# A minibinder against a thiamine-binding protein domain, mutation by mutation

The surface we want to cover has two parts: an exposed strand, whose backbone can pair with another strand, and a neighbouring helix that mixes hydrophobic and charged side chains. It belongs to an archaeal thiamine-binding protein domain-containing protein.

Here is the target: MVSIAEFSIHPIGTGTSVSRYVKRALQAISKIEGLEYQVTPMATILEAQDVRTILRAVEASHEAVRSMGAKRISSTLRIDERLDKPRTMKDKTESVKD

And here is our starting minibinder, 76 residues long: SNSEMLRRVFEQNEDQPEEAKDTIRDIAGYVLEYAEEGGMELEDFRIDVEYDEEDDGVHRTLRIVVEVVLDPSASQ

Predicted complex (target, then binder):
Amino acid sequence: MVSIAEFSIHPIGTGTSVSRYVKRALQAISKIEGLEYQVTPMATILEAQDVRTILRAVEASHEAVRSMGAKRISSTLRIDERLDKPRTMKDKTESVKD
Amino acid sequence: SNSEMLRRVFEQNEDQPEEAKDTIRDIAGYVLEYAEEGGMELEDFRIDVEYDEEDDGVHRTLRIVVEVVLDPSASQ
Repeated sequence: MVSIAEFSIHPIGTGTSVSRYVKRALQAISKIEGLEYQVTPMATILEAQDVRTILRAVEASHEAVRSMGAKRISSTLRIDERLDKPRTMKDKTESVKD
Repeated sequence: SNSEMLRRVFEQNEDQPEEAKDTIRDIAGYVLEYAEEGGMELEDFRIDVEYDEEDDGVHRTLRIVVEVVLDPSASQ
């Protein structure tokens, strides 16, 4: 099972340069095992085997931005989660369940 | 309040499949946790869900959009 997400986060009221905050968030994200990430102009793409790993990245990003002094934070998370249910394949393999 | 925002999200999604509601619950829990730990208030919190089943009845996708705006809490 693979979960893919688009994540963006930015502080409000800290000036016009959000790149410092995003860079700090990416540093925190880079430490999470089982998480792949890619920066795009619109968002950070996150990929993991489950949604909970993606949510750990979101939480770490919020903490990073908050710890840098951001008081108001806006974020958006868009998740595409595949609910791969190889039930047909598993059911055929384990026909006893049918 | 933060709890009020979570309740509204749950009410808006009560008709979703259980698989979607499980994920919504996880997301809401993490959102509440980082708002509370930061002493922040959810000014805006929205979860939109689309649930699609492929023609083969095996592959299904769950598309979730979460939007959050956090402010410093005055009730802290």

The binder's second strand runs along the target from Ile73 to Leu83, while its second helix lies against the target's helix around Leu55 and His62. All structures and binding effects here are model predictions, so experiments might tell a different story. Each candidate carries mutations in the binder and is compared with the best design so far, which we'll call the parent sequence.

## Valine 65 to alanine

Here's the takeaway for valine 65 to alanine: predicted binding holds steady. On the binder's second strand, Val65 rests against the target's Arg78, whereas alanine only grazes Leu77 and Arg78. That packing seems dispensable, but removing it gains nothing, so we keep valine.

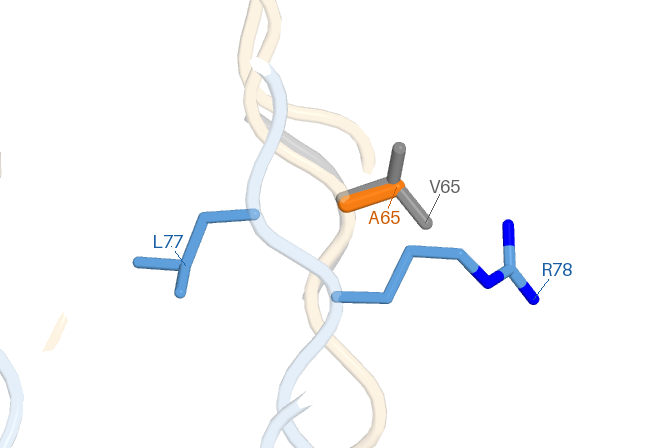
Valine 65 to alanine, with the old side chain in gray, the new one in orange, and the target's Leu77 and Arg78 in blue. These views use one predicted model apiece and draw its polar contacts as dashes; the text counts only contacts that most of the models share.

## Isoleucine 64 to asparagine, valine 66 to tryptophan

Isoleucine 64 to asparagine with valine 66 to tryptophan appears severely detrimental to predicted binding. The original residues make backbone hydrogen bonds to the target's Ile79 and Leu77, but this candidate cannot be placed reliably. Either added polarity or added bulk could be disrupting the strand pairing.

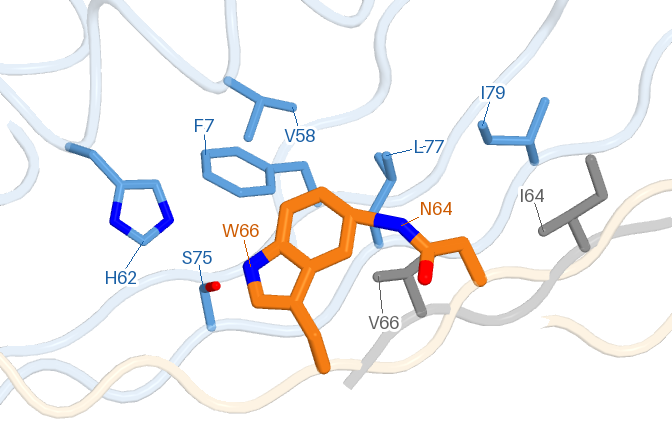
Isoleucine 64 to asparagine and valine 66 to tryptophan, laid onto the parent's pose near target residues including Val58, Leu77 and Ile79.

## Isoleucine 64 to tryptophan, valine 68 to threonine

Let me flag isoleucine 64 to tryptophan with valine 68 to threonine: probably looser than the parent sequence, by prediction. Both positions keep their backbone bonds, to the target's Ile79 and Ser75, and tryptophan even adds packing against Ile79. The contacts don't explain the loss.

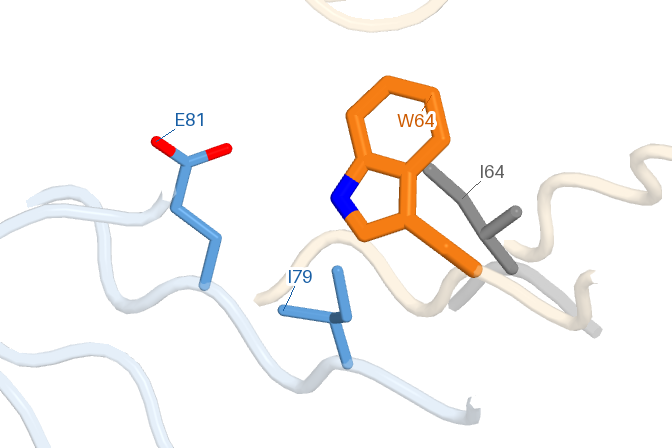
Isoleucine 64 to tryptophan beside the target's Ile79 and Glu81.

## Isoleucine 27 to methionine, leucine 70 to isoleucine

The binder with isoleucine 27 to methionine and leucine 70 to isoleucine is predicted to fall far short of the parent sequence. In the parent, helical Ile27 leans on the target's Leu55, and Leu70 pairs with the target's Ile73. These mutations look conservative, yet no trustworthy pose emerges, and we can't separate their effects here.

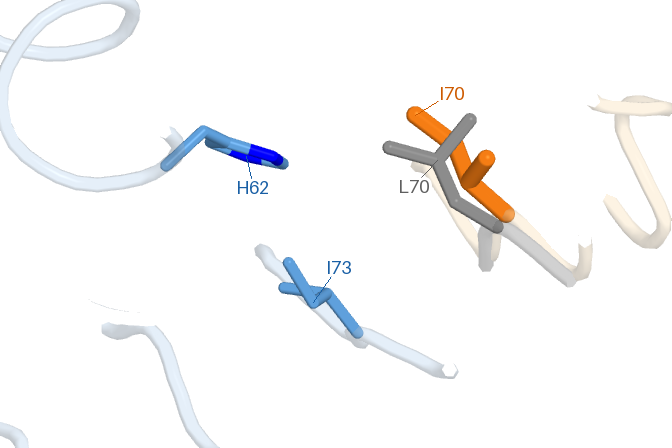
Leucine 70 to isoleucine near the target's His62 and Ile73.

## Methionine 40 to valine, glutamate 43 to aspartate

For methionine 40 to valine with glutamate 43 to aspartate, the takeaway is that modelled binding deteriorates. Both sit on the binder's first strand. Met40 brushes the target's Arg66, Lys71 and Ile73, while valine reaches only Arg66. Aspartate preserves the salt bridge to the target's Arg72. Shorter reach at either position may be the cost.

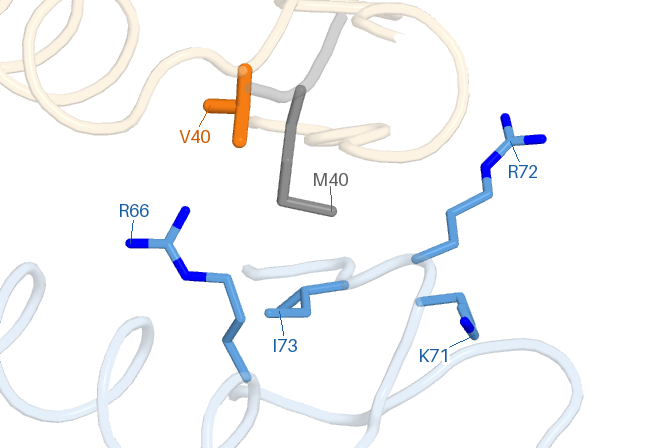
Methionine 40 to valine with the target's Arg66, Lys71, Arg72 and Ile73.

## Tyrosine 34 to isoleucine

Tyrosine 34 to isoleucine appears highly beneficial to predicted binding. From the binder's second helix, tyrosine packs against the target's His62, and isoleucine extends that packing to Val58 and Glu59. Elsewhere, the binder's Asp26, Tyr30 and Met40 gain packing against the target's Arg52, Arg56 and Arg66, respectively.

A plausible reading is that a compact hydrophobic side chain lets the helices settle together better than a long aromatic one does. This candidate becomes the parent sequence.

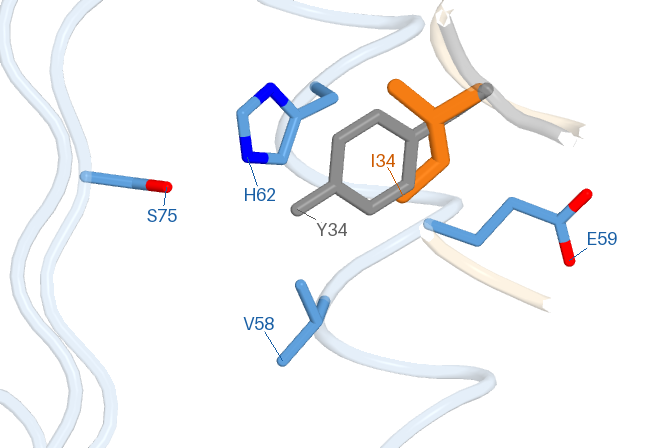
Tyrosine 34 to isoleucine among the target's Val58, Glu59, His62 and Ser75.

## Leucine 62 to histidine

I'll flag leucine 62 to histidine as probably looser than the parent sequence in the model. Histidine keeps this strand position's backbone bond to the target's Glu81 and its packing against Leu83, and adds hydrogen bonding and packing with Glu81. Those additions may not repay the cost of taking a polar ring out of water.

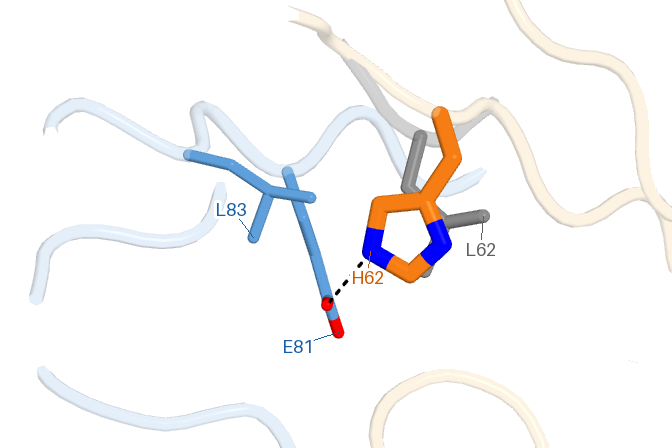
Leucine 62 to histidine beside the target's Glu81 and Leu83.

## Isoleucine 64 to valine

The binder with isoleucine 64 to valine matches the parent sequence in predicted binding. The backbone bond to the target's Ile79 persists. Valine is also hydrophobic and beta-branched, a shape that suits strands, which probably explains the tolerance. We stay with isoleucine.

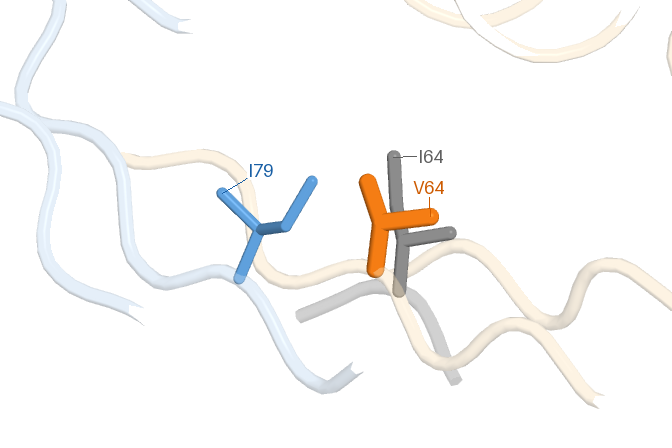
Isoleucine 64 to valine next to the target's Ile79.

## Aspartate 26 to tryptophan, valine 68 to serine

Here's the takeaway for aspartate 26 to tryptophan with valine 68 to serine: computed binding deteriorates sharply. On the helix, tryptophan still touches the target's Arg52 but gives up the salt bridge. On the strand, serine keeps the backbone bond to the target's Ser75 and adds another hydrogen bond to it. The lost charge pair, the lost hydrophobic branch, or both could be responsible.

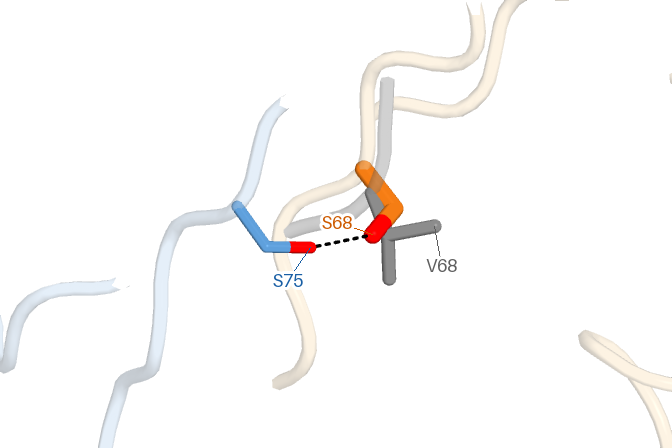
Valine 68 to serine beside the target's Ser75.

## Glutamate 33 to tyrosine, proline 72 to tryptophan

Glutamate 33 to tyrosine with proline 72 to tryptophan appears inconsequential for predicted binding. Tyrosine replaces a like-charge approach to the target's Glu59 with packing, and tryptophan, in the binder's tail, adds a backbone bond to the target's Lys71. Both sound helpful, though the binder's Tyr30 loses its packing against Glu59, perhaps offsetting them. Neither mutation goes forward.

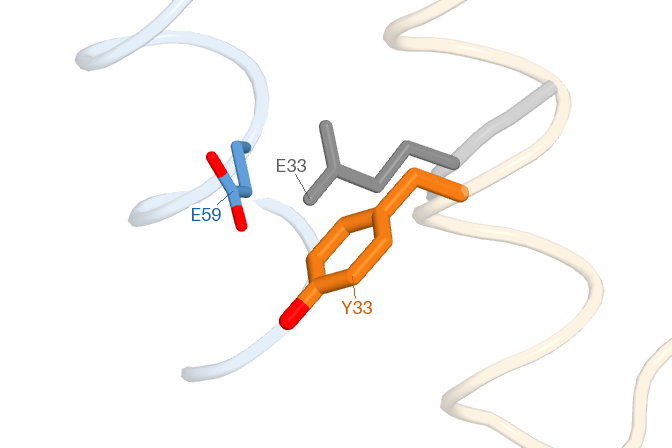
Glutamate 33 to tyrosine beside the target's Glu59.

## Glutamate 37 to arginine, arginine 60 to valine

Next I'll flag glutamate 37 to arginine with arginine 60 to valine: expected to be much looser than the parent sequence. Arginine turns a like-charge approach to the target's Glu59 into a salt bridge, and valine retains the strand's contacts with the target's Leu83. But the binder moves, and its Asp26 and Ile27 lose packing against the target's Arg52 and Leu55. That may outweigh the new attraction.

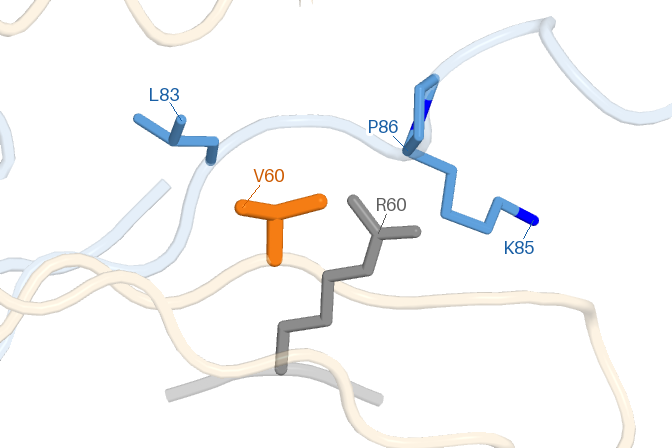
Arginine 60 to valine near the target's Leu83, Lys85 and Pro86.

## Leucine 70 to isoleucine

The binder with leucine 70 to isoleucine, now on its own, is predicted to underperform the parent sequence. Isoleucine keeps the backbone bond to the target's Ile73 and packs against it, while the binder's Met40 stops doing so. Moving the branch closer to the backbone may crowd out a useful neighbour.

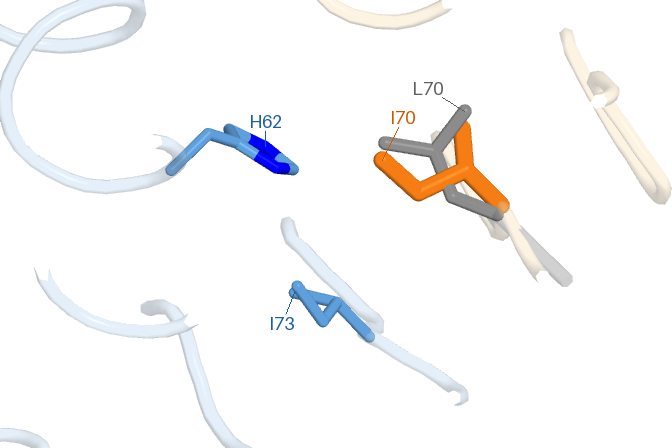
Leucine 70 to isoleucine with the target's His62 and Ile73.

## Threonine 61 to isoleucine, arginine 63 to asparagine

The takeaway for threonine 61 to isoleucine with arginine 63 to asparagine is that predicted binding improves. Thr61 hardly reaches the target's Glu81, whereas isoleucine lies against Arg78 and Asp80. Position 63 trades a salt bridge with the target's Asp80 for a hydrogen bond to Arg78. The binder's His59 and Asp56 also engage the target's Asp80 and Arg82, respectively.

Notice that the strand pairing slides by two residues, so the binder's Ile64 now pairs with the target's Leu77, and Leu70 with the target's Lys71. This register may fit better, though we can't credit either mutation alone. Both join Ile34 in the parent sequence.

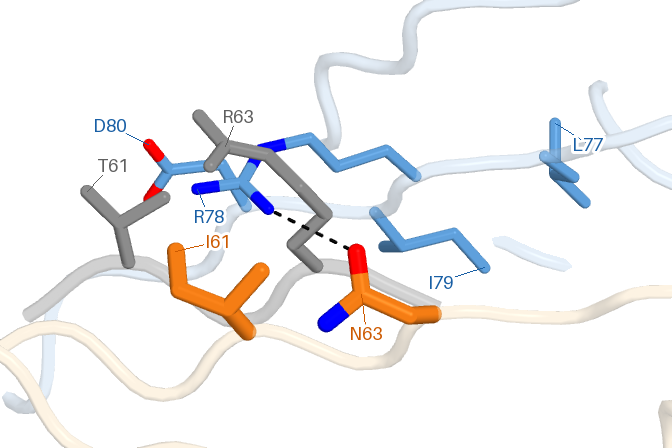
Threonine 61 to isoleucine and arginine 63 to asparagine along the target's Leu77 to Asp80, with the old binder laid onto the new pose.

## Glutamate 43 to tyrosine, leucine 70 to proline

Glutamate 43 to tyrosine with leucine 70 to proline appears to make little difference to modelled binding. Tyrosine rests on the target's Arg72, which glutamate only skims. Proline, lacking a backbone amide hydrogen, keeps the packing against the target's Lys71 but loses the hydrogen bond. Gain and loss may cancel, and the parent sequence stands.

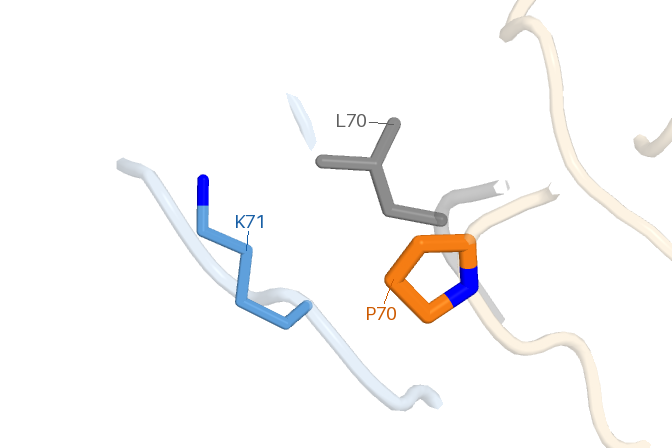
Leucine 70 to proline beside the target's Lys71.

## Tyrosine 30 to threonine

Let me flag tyrosine 30 to threonine as probably indistinguishable from the parent sequence in predicted binding. Tyrosine spans Leu55, Arg56 and Glu59 on the target's helix, and threonine keeps only Leu55. The ring's extra reach seems to add little, though we retain it.

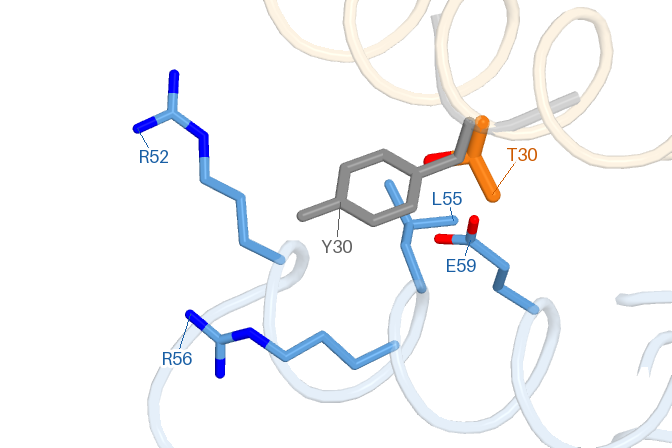
Tyrosine 30 to threonine facing the target's Arg52, Leu55, Arg56 and Glu59.

## Isoleucine 27 to lysine, glutamate 33 to leucine

The binder with isoleucine 27 to lysine and glutamate 33 to leucine is expected to trail the parent sequence by a wide margin. Ile27 touches the target's Leu55 and Glu33 sits near its Glu59, but neither replacement holds a lasting contact. The binder shifts, and its Asp26 loses the salt bridge to the target's Arg52. Putting a charge against leucine is a likely culprit, although this pair doesn't isolate it.

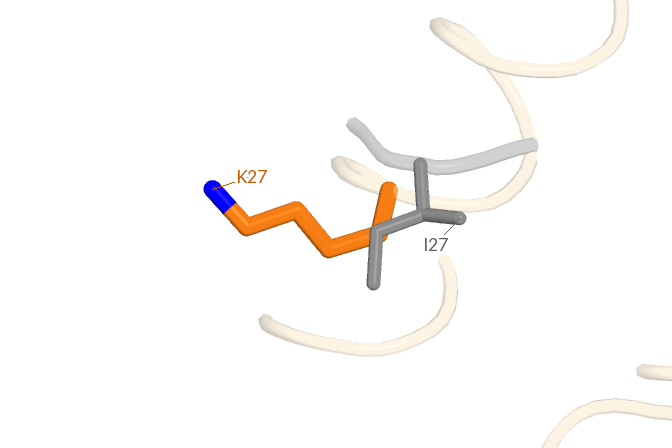
Isoleucine 27 to lysine, with the old binder laid onto the new pose and no target residue near enough to draw.

## Isoleucine 64 to aspartate

Here's the takeaway for isoleucine 64 to aspartate: predicted binding deteriorates drastically. Ile64 pairs with the target's Leu77 and nestles against both Leu77 and Ile79. With aspartate, no dependable placement is found. Presumably a charged side chain that is also poor at forming strands doesn't suit this hydrophobic patch.

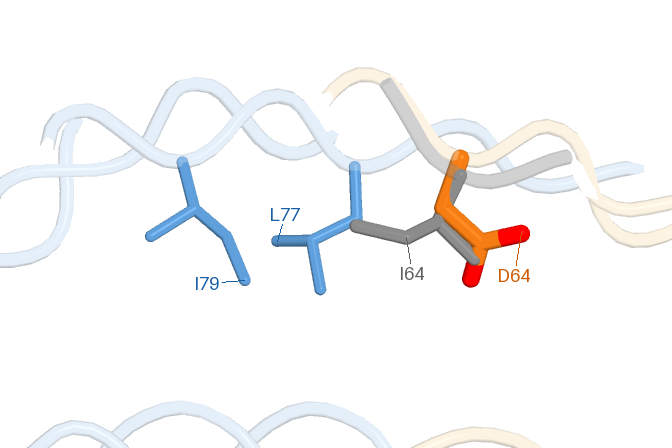
Isoleucine 64 to aspartate near the target's Leu77 and Ile79.

## Glutamate 67 to phenylalanine

Glutamate 67 to phenylalanine appears detrimental to computed binding. Glu67 forms a salt bridge with the target's Arg72 and packs against Arg72 and Ser74, while phenylalanine merely brushes Ser74, Ser75 and Thr76. The binder's strand slips back to its earlier register, suggesting that the salt bridge helps hold the newer one.

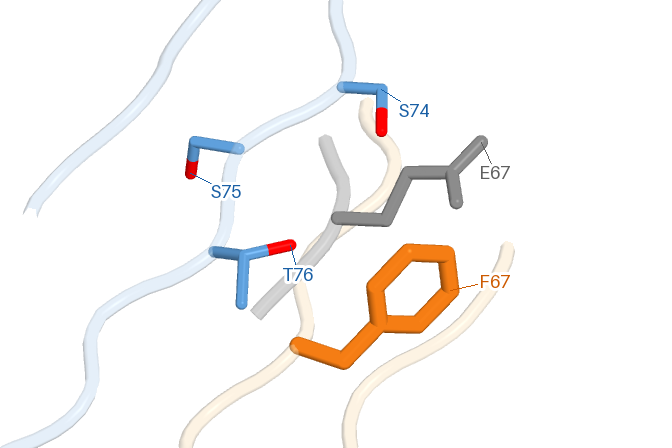
Glutamate 67 to phenylalanine near the target's Ser74, Ser75 and Thr76, with the old binder laid onto the new pose.

## What this target wants from a binder

The top-ranked design combines tyrosine 34 to isoleucine, threonine 61 to isoleucine and arginine 63 to asparagine, and is predicted to bind far better than the start.

Here is its sequence: SNSEMLRRVFEQNEDQPEEAKDTIRDIAGYVLEIAEEGGMELEDFRIDVEYDEEDDGVHRILNIVVEVVLDPSASQ

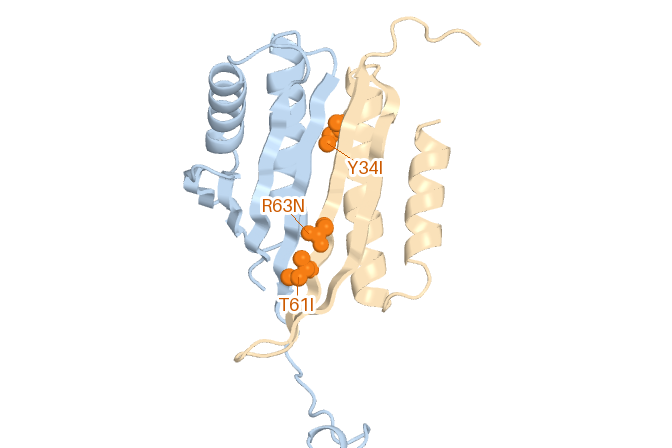
The whole final complex, with the target in pale blue, the binder in pale orange, and side chains that differ from the start as orange spheres.

On the binder's helix, the predictions favor a compact hydrophobic residue at 34, facing the target's Val58, Glu59 and His62. They also support keeping Ile27 against the target's Leu55 and Asp26 opposite its Arg52, though that evidence comes from paired mutations. Position 30 tolerates something smaller.

On the binder's strand, they favor extended backbone pairing, with a branched hydrophobic side chain at 64, Ile61 and Asn63 together by the target's Arg78, and Glu67 opposite its Arg72. In the earlier register, leucine is preferred to histidine at 62 and to isoleucine at 70.

The predictions argue against a charge at 64, and probably at 27. They also warn against judging a mutation by the hydrogen bond or salt bridge it adds, without checking whether the helix packing and strand pairing survive.